The target was a DUF4907 domain-containing protein from Flavobacterium: MKNQFIVVLIIVCLIGCRKEPQFSTATFQTRNGWGYTIAINKKVVIKQSIIPTVVGNQSFVTKKEALKTAAVVLRKLKRFGNPTLTKNEIDSLQITYQHE

The starting binder was an antibody Fv: VH: DVQLQESGPSLVKPSQTLSLTCSVTGDSLSRDPWSWIRKFPGNRLEYMGYVDDDGDTHYNPSLKSRISITRDTSKNQYYLDLNSVTTEDTATYYCANKPGDYWGQGTLVTVSA VL: DIVLTQSPATLSVTPGNSVSLSCRASQSVGFIVHWYQQKSHESPRLLIKYAFFQDSGIPSRFSGSGSGTDFTLSINSVETEDFGMYFCQQRFTPLPTFGGGTKLEIK

Folding the sequences together gives this model.
Amino acid sequence: MKNQFIVVLIIVCLIGCRKEPQFSTATFQTRNGWGYTIAINKKVVIKQSIIPTVVGNQSFVTKKEALKTAAVVLRKLKRFGNPTLTKNEIDSLQITYQHE
Amino acid sequence: DVQLQESGPSLVKPSQTLSLTCSVTGDSLSRDPWSWIRKFPGNRLEYMGYVDDDGDTHYNPSLKSRISITRDTSKNQYYLDLNSVTTEDTATYYCANKPGDYWGQGTLVTVSA
Amino acid sequence: DIVLTQSPATLSVTPGNSVSLSCRASQSVGFIVHWYQQKSHESPRLLIKYAFFQDSGIPSRFSGSGSGTDFTLSINSVETEDFGMYFCQQRFTPLPTFGGGTKLEIK
Repeated sequence: MKNQFIVVLIIVCLIGCRKEPQFSTATFQTRNGWGYTIAINKKVVIKQSIIPTVVGNQSFVTKKEALKTAAVVLRKLKRFGNPTLTKNEIDSLQITYQHE
Repeated sequence: DVQLQESGPSLVKPSQTLSLTCSVTGDSLSRDPWSWIRKFPGNRLEYMGYVDDDGDTHYNPSLKSRISITRDTSKNQYYLDLNSVTTEDTATYYCANKPGDYWGQGTLVTVSA
Repeated sequence: DIVLTQSPATLSVTPGNSVSLSCRASQSVGFIVHWYQQKSHESPRLLIKYAFFQDSGIPSRFSGSGSGTDFTLSINSVETEDFGMYFCQQRFTPLPTFGGGTKLEIK
């Protein structure tokens, strides 16, 4: 069963870039919160339903937190192509989650 | 329009330091990572390292003890220093925007006694 | 580190024919593979980004495909200016790595 809302944010290249990849992010609803997707030309290449590095497989509490995290992943993807977030990167985003 | 140009010596003796300059026009060093990449005889490419937009550096582990990449944002230049060279460091050296979106012309550096 | 193995090492082709160049990664790199062309006495030129997106100004006869560990650069109807070296690059890890290259030559 797919319970997802995909909001595609298309960044238009103002300098007339032809054939440049069009990156977009969207959120989707999980059982207990929110996840994000990253797409290139409408092809979803990342789907993240839980907060990375956090114990307990917790989803993002809000759409805003999911999108804020997705923005960092997108920047890393564009620069060096490593989409994996470190614990330090997650901590710097001040994402709300339950500790043990 | 981004242009990169390598400059430095074409001949370096073993055990010396190889020092190269990349001059960048059409973009600012403070917005992107900037790389050094070399091509050996036999067409093998090796990614050497980069300096990022915050001035932090990241190096190929095989070169880590010998490599230094620095920049001068006021001159819009960044630099490669490779210490203790041997003949195996003979290669064409390129500067590049990011890991290879735009490349300089390349400069052949020969390490020979 | 992630090793990229390109095959064949040399590929001989008559202009007008189509070819496929292979790049295989030692571990999954998702879709984060770029392809470069280097002609004699020139600097490398970015052809394909993120496995399948042509860079600006690249002829439509160049296309890319694949994900995970297996990637392909295809050239439909090779032209004489296409001869040279072709390299794949992964940018999935913090330090990018290149494949060993495929030489595309006439005949």

The site combined a strand region around Ile40 to Gln48, a helical stretch from Leu77 to Phe80, and loops carrying Pro21 and Pro83. Initially the heavy chain met Arg79 and Phe80, while the light chain covered the rest.

Binder residues are marked heavy or light and numbered sequentially along each chain; unmarked residues belong to the target. All structures and all gains, losses and neutral effects were computed, not measured.

## Candidate 1

The predicted outcome of heavy Pro33Ala with heavy Asp53Glu was no real change in binding. Alanine in CDR-H1 still lay against Phe80, and the longer acid in CDR-H2 kept the salt bridge to Arg79. The starting design remained the current lead.

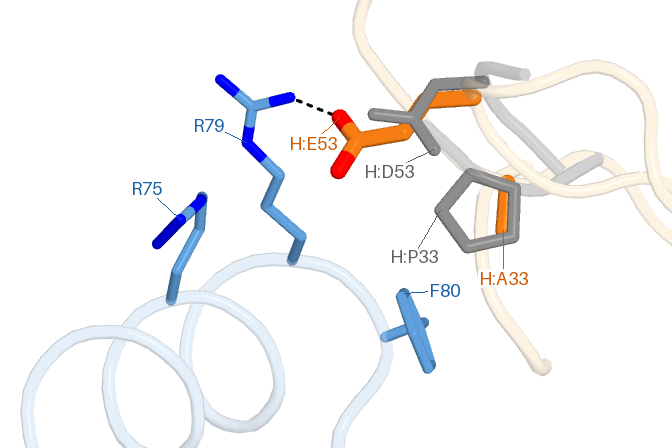
Heavy Pro33Ala and Asp53Glu near Arg79 and Phe80, with old side chains gray, new ones orange and target residues blue. These views use one predicted model apiece and draw its polar contacts as dashes; a bond that most other predictions lack is treated as absent in the text.

## Candidate 2

With light Gly30Gln, the binder was predicted to bind more tightly. Glycine had made no lasting contact, whereas glutamine reached from CDR-L1 to Ile46, probably burying surface that had gone unused. This became the current lead.

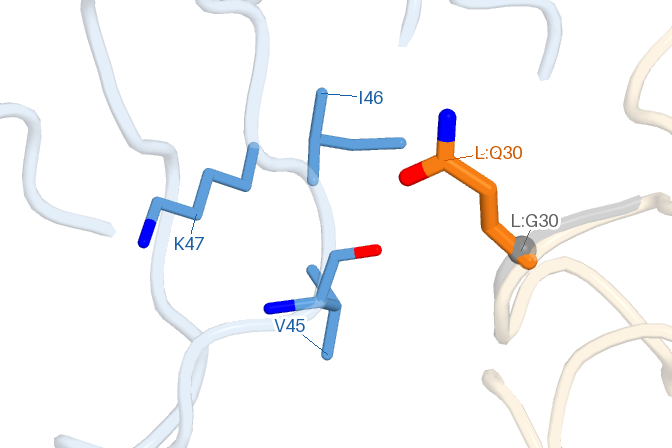
Light Gly30Gln beside Val45, Ile46 and Lys47.

## Candidate 3

Light Phe52Gln underperformed the current lead in predicted binding. The CDR-L2 ring had covered Ile40, Lys43 and Val45; glutamine hydrogen-bonded to Lys43 but left both nonpolar residues. Polar bonding apparently could not replace that hydrophobic cover, and phenylalanine stayed.

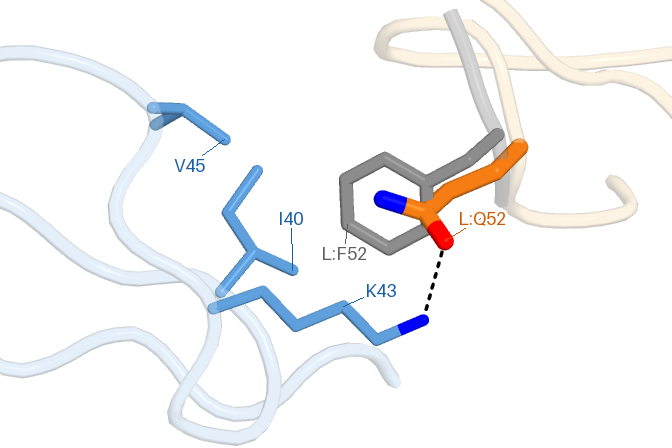
Light Phe52Gln with Ile40, Lys43 and Val45.

## Candidate 4

The light Phe31Glu variant was a weaker predicted binder than the current lead. Phenylalanine had rested on Lys43 and Val45. Glutamate retained Val45 and formed a salt bridge with Lys43, but the CDR-L2 rings lost contact with Ile40 and Pro21. The ion pair may not have repaid the cost of partly burying an acid, and the change was dropped.

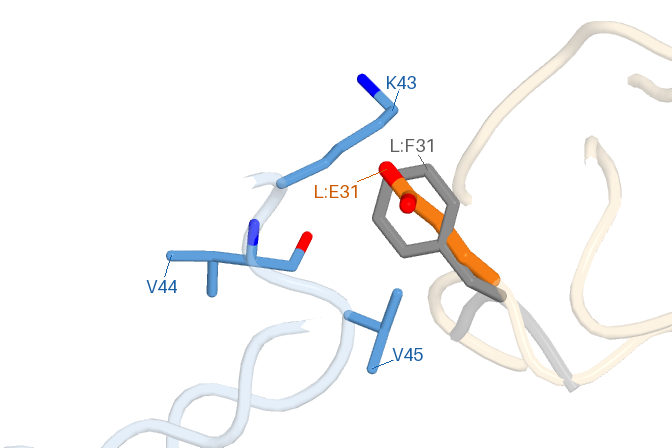
Light Phe31Glu beside Lys43, Val44 and Val45.

## Candidate 5

Carrying heavy Asp54Gly, the binder was expected to bind less readily. The CDR-H2 aspartate had only grazed Arg79, yet without it heavy Arg31 and heavy Lys98 lost hydrogen bonds to Arg79 and the Lys78 backbone. Losing negative charge near this basic helix, or loosening the loop, could explain the result. Aspartate stayed.

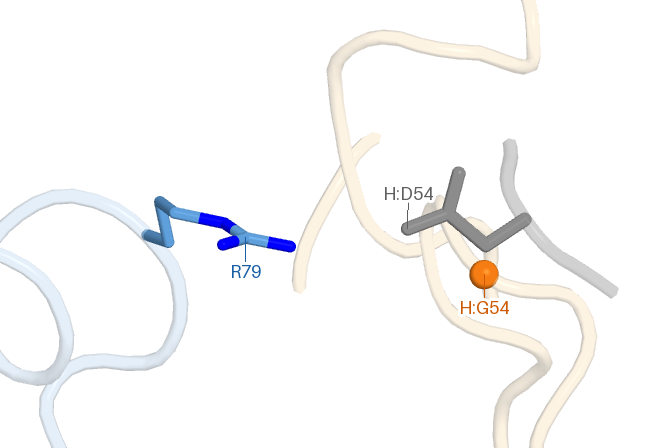
Heavy Asp54Gly near Arg79.

## Candidate 6

Heavy Asp53Arg, light Ile32Val and light Thr93Ser together gave a predicted loss of binding. A salt bridge with Arg79 became a close pairing of positive charges. The shorter valine kept Pro83 but lost Ile46 and Leu77, while serine's backbone gained a hydrogen bond to Asn82. Repulsion and poorer packing were both plausible causes, and the set was discarded.

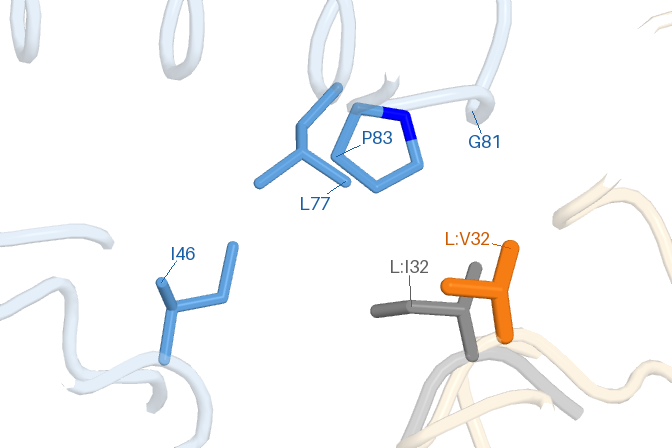
Light Ile32Val with Ile46, Leu77, Gly81 and Pro83.

## Candidate 7

With heavy Asp52Ser and heavy Lys98Leu, the modelled binder held the target less tightly. Aspartate had paired with Arg79, and the CDR-H3 lysine had hydrogen-bonded to the Lys78 backbone. Neither replacement made steady contact, and a new salt bridge from heavy Asp32 to Arg79 apparently did not compensate. Neither change was kept.

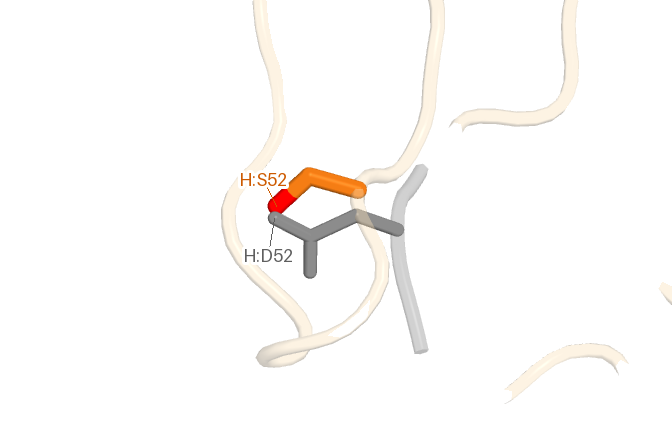
Heavy Asp52Ser, with no target residue close enough to be drawn.

## Candidate 8

Light Phe53Leu outperformed the current lead in predicted binding. Phenylalanine had spread over Lys19, Glu20, Pro21 and Asn41, whereas leucine touched only Pro21. Elsewhere, heavy Asp52 reached Phe80 and light Pro94 reached Thr84, though other packing was lost. The contacts did not clearly explain the gain, but this became the current lead.

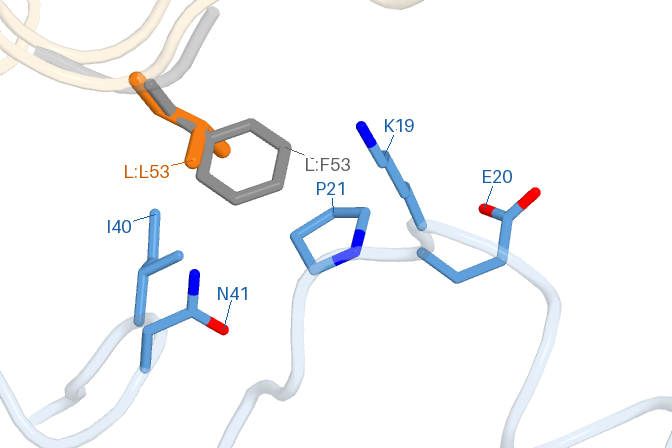
Light Phe53Leu among Lys19, Glu20, Pro21, Ile40 and Asn41.

## Candidate 9

The variant with light Phe31Lys and light Phe92Trp was a stronger predicted binder than the current lead. Lysine preserved the packing on Lys43 and Val45, presumably through its long hydrocarbon stem, and added a backbone-to-backbone hydrogen bond with Val45. In CDR-L3, tryptophan kept phenylalanine's contacts with Ile46 and Pro83 and its backbone bond to Thr84. Their separate contributions were unknown, and both were carried forward.

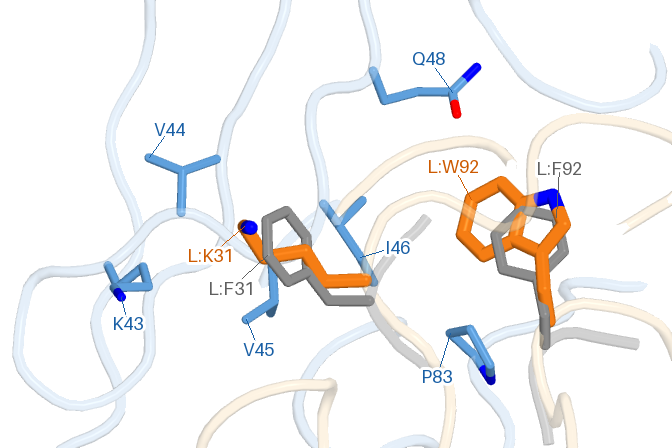
Light Phe31Lys and Phe92Trp with Lys43, Val45, Ile46 and Pro83.

## Candidate 10

Given light Lys31Arg and light Leu53Tyr, the binder was expected to bind as before. Arginine retained lysine's contacts and added a hydrogen bond to the Val44 backbone. Tyrosine kept Pro21, reached Ile40 and bonded to the Glu20 backbone. The new bonds may merely have replaced bonds to water, and the current lead stood.

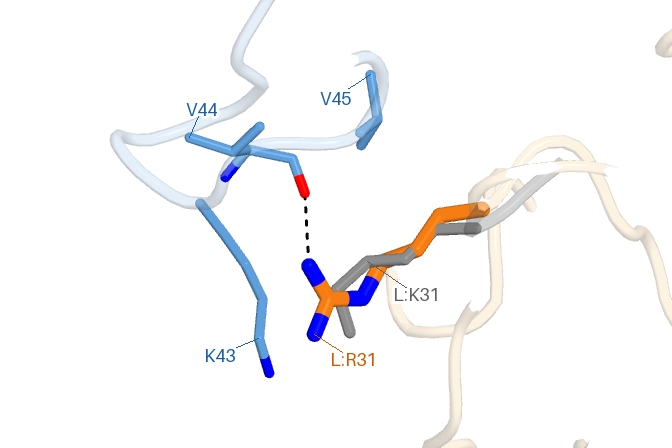
Light Lys31Arg along Lys43, Val44 and Val45.

## Candidate 11

The predicted outcome of heavy Pro99Ile, heavy Gly100Lys and light Arg91Met was a gain in binding. Isoleucine settled against Phe80, which proline had only brushed. Methionine exchanged a backbone hydrogen bond to Asn82 for packing on Gly81, while heavy position 100 made no steady contact before or after.

Nearby, heavy Asp54 formed a salt bridge with Arg79, and heavy Lys98 switched from the Lys78 backbone to the Phe80 backbone and Asn82. A closer fit around Phe80 may have helped, though no single change could be credited. All three entered the current lead.

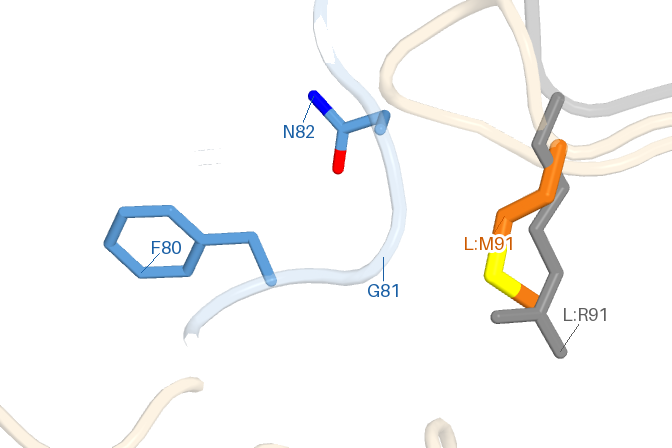
Light Arg91Met beside Phe80, Gly81 and Asn82.

## Candidate 12

With light Trp92Met, the binder appeared in the prediction to bind just as tightly. Methionine kept Pro83 and the backbone bond to Thr84 but lost Ile46, suggesting that an aromatic ring was not essential here. The current lead retained tryptophan.

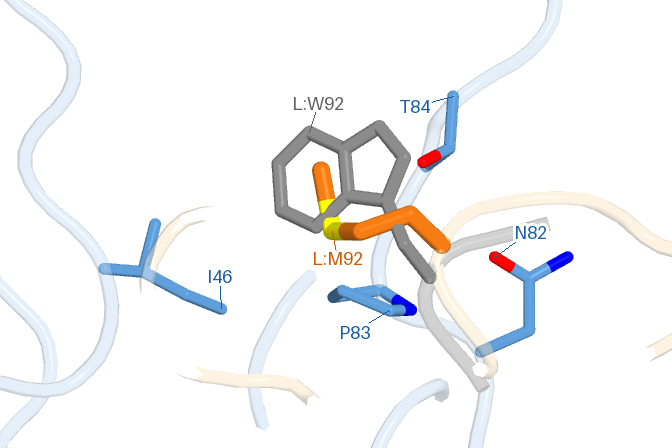
Light Trp92Met with Ile46, Asn82, Pro83 and Thr84.

## Candidate 13

Light Tyr50Phe performed like the current lead in predicted binding. Either CDR-L2 ring rested on Ile40 and Leu77, so the hydroxyl seemed to contribute little. Tyrosine stayed.

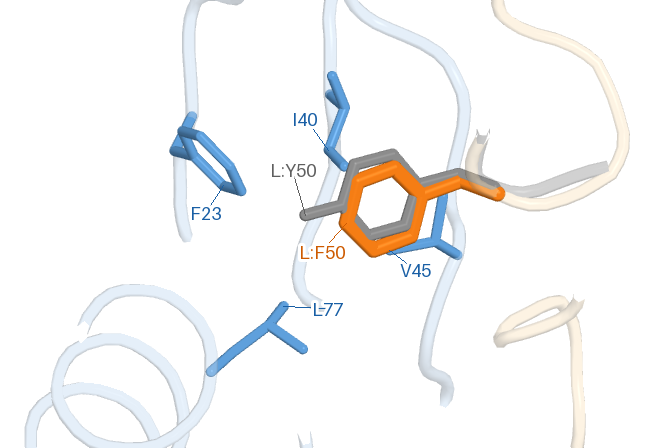
Light Tyr50Phe among Phe23, Ile40, Val45 and Leu77.

## Candidate 14

The variant with heavy Ile99Tyr and light Phe52Leu was a far weaker predicted binder than the current lead. Tyrosine kept Phe80, touched Arg79 and bonded to the Lys78 backbone, but neighbouring heavy Lys98 lost its bond to Asn82. Leucine kept Lys43 and lost Ile40. Crowding in CDR-H3 or removal of the light-chain ring could have been responsible, the latter echoing candidate 3. Both changes were discarded.

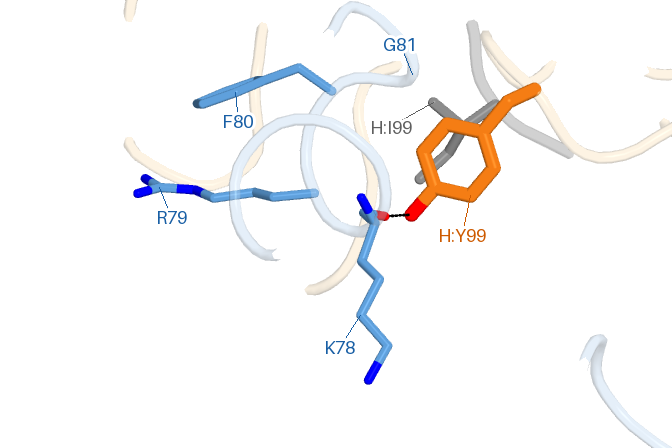
Heavy Ile99Tyr with Lys78, Arg79, Phe80 and Gly81.

## Candidate 15

Bearing heavy Asp52Tyr, the binder was expected to bind as readily as before. By now this aspartate lay against Phe80 without pairing with Arg79, and tyrosine did likewise. Any benefit from the ring may have been offset by heavy Asp54 losing its salt bridge to Arg79. The current lead stood.

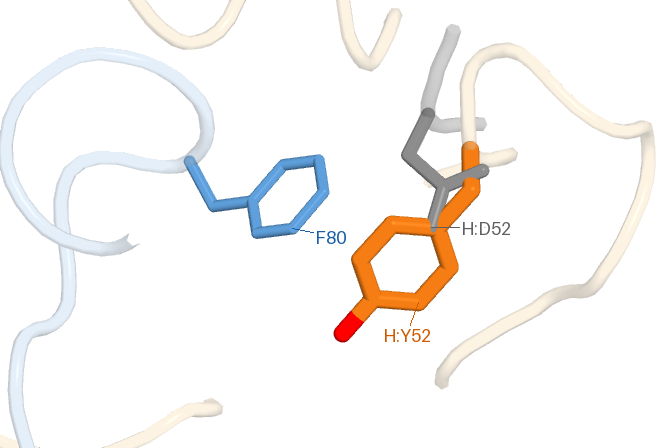
Heavy Asp52Tyr beside Phe80.

## Candidate 16

Heavy Pro33Ser with heavy Asp53Ser brought no real change in predicted binding. Heavy Ser33 made only glancing contact with Phe80, and heavy Ser53 replaced the salt bridge to Arg79 with a hydrogen bond. Neighbouring acids probably made this charge dispensable. Neither change was adopted.

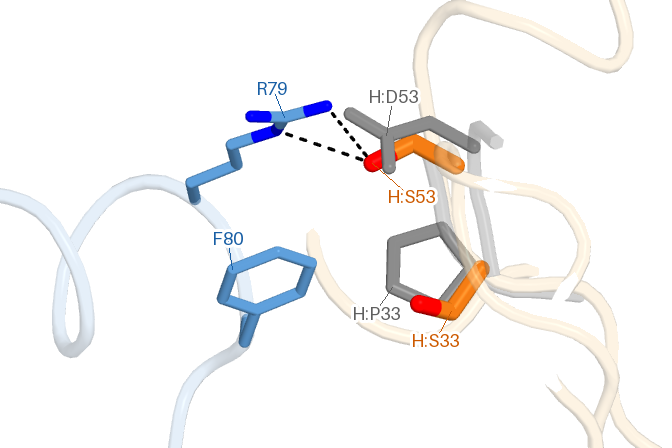
Heavy Pro33Ser and Asp53Ser near Arg79 and Phe80.

## What the target wanted

Candidate 11 was the best design overall, with a confidently modelled interface and far better predicted binding than the start. It carried heavy Pro99Ile and Gly100Lys, plus light Gly30Gln, Phe31Lys, Phe53Leu, Arg91Met and Phe92Trp.

Its sequence was: VH: DVQLQESGPSLVKPSQTLSLTCSVTGDSLSRDPWSWIRKFPGNRLEYMGYVDDDGDTHYNPSLKSRISITRDTSKNQYYLDLNSVTTEDTATYYCANKIKDYWGQGTLVTVSA VL: DIVLTQSPATLSVTPGNSVSLSCRASQSVQKIVHWYQQKSHESPRLLIKYAFLQDSGIPSRFSGSGSGTDFTLSINSVETEDFGMYFCQQMWTPLPTFGGGTKLEIK

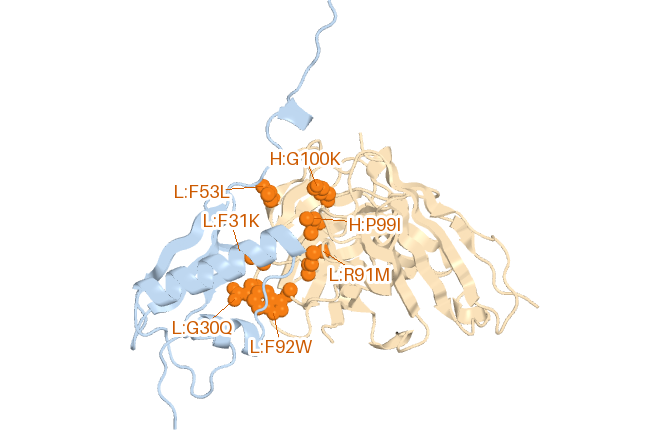
The final complex, with the target pale blue, the binder pale orange and side chains differing from the start as orange spheres.

Along the target's strands, the predictions favored nonpolar cover of Ile40, Lys43 and Leu77, using phenylalanine at light 52 and either tyrosine or phenylalanine at light 50. They favored glutamine at light 30 to reach Ile46, a long basic side chain at light 31 along Val45, and leucine over phenylalanine at light 53 against Pro21. Pro83 was served by isoleucine at light 32 and a sizeable hydrophobic residue at light 92.

Around the helix, the favored arrangement placed acids near Arg79, particularly heavy Asp54, with heavy Lys98 donating hydrogen bonds and heavy Ile99 and light Met91 against Phe80 and Gly81. Heavy 33, 52 and 53 tolerated some variation.

The predictions argued against glutamine at light 52, glutamate at light 31 and glycine at heavy 54. Arginine facing Arg79, valine at light 32, loss of heavy Lys98, tyrosine at heavy 99 and leucine at light 52 were also suspect, though each was tested only alongside other changes.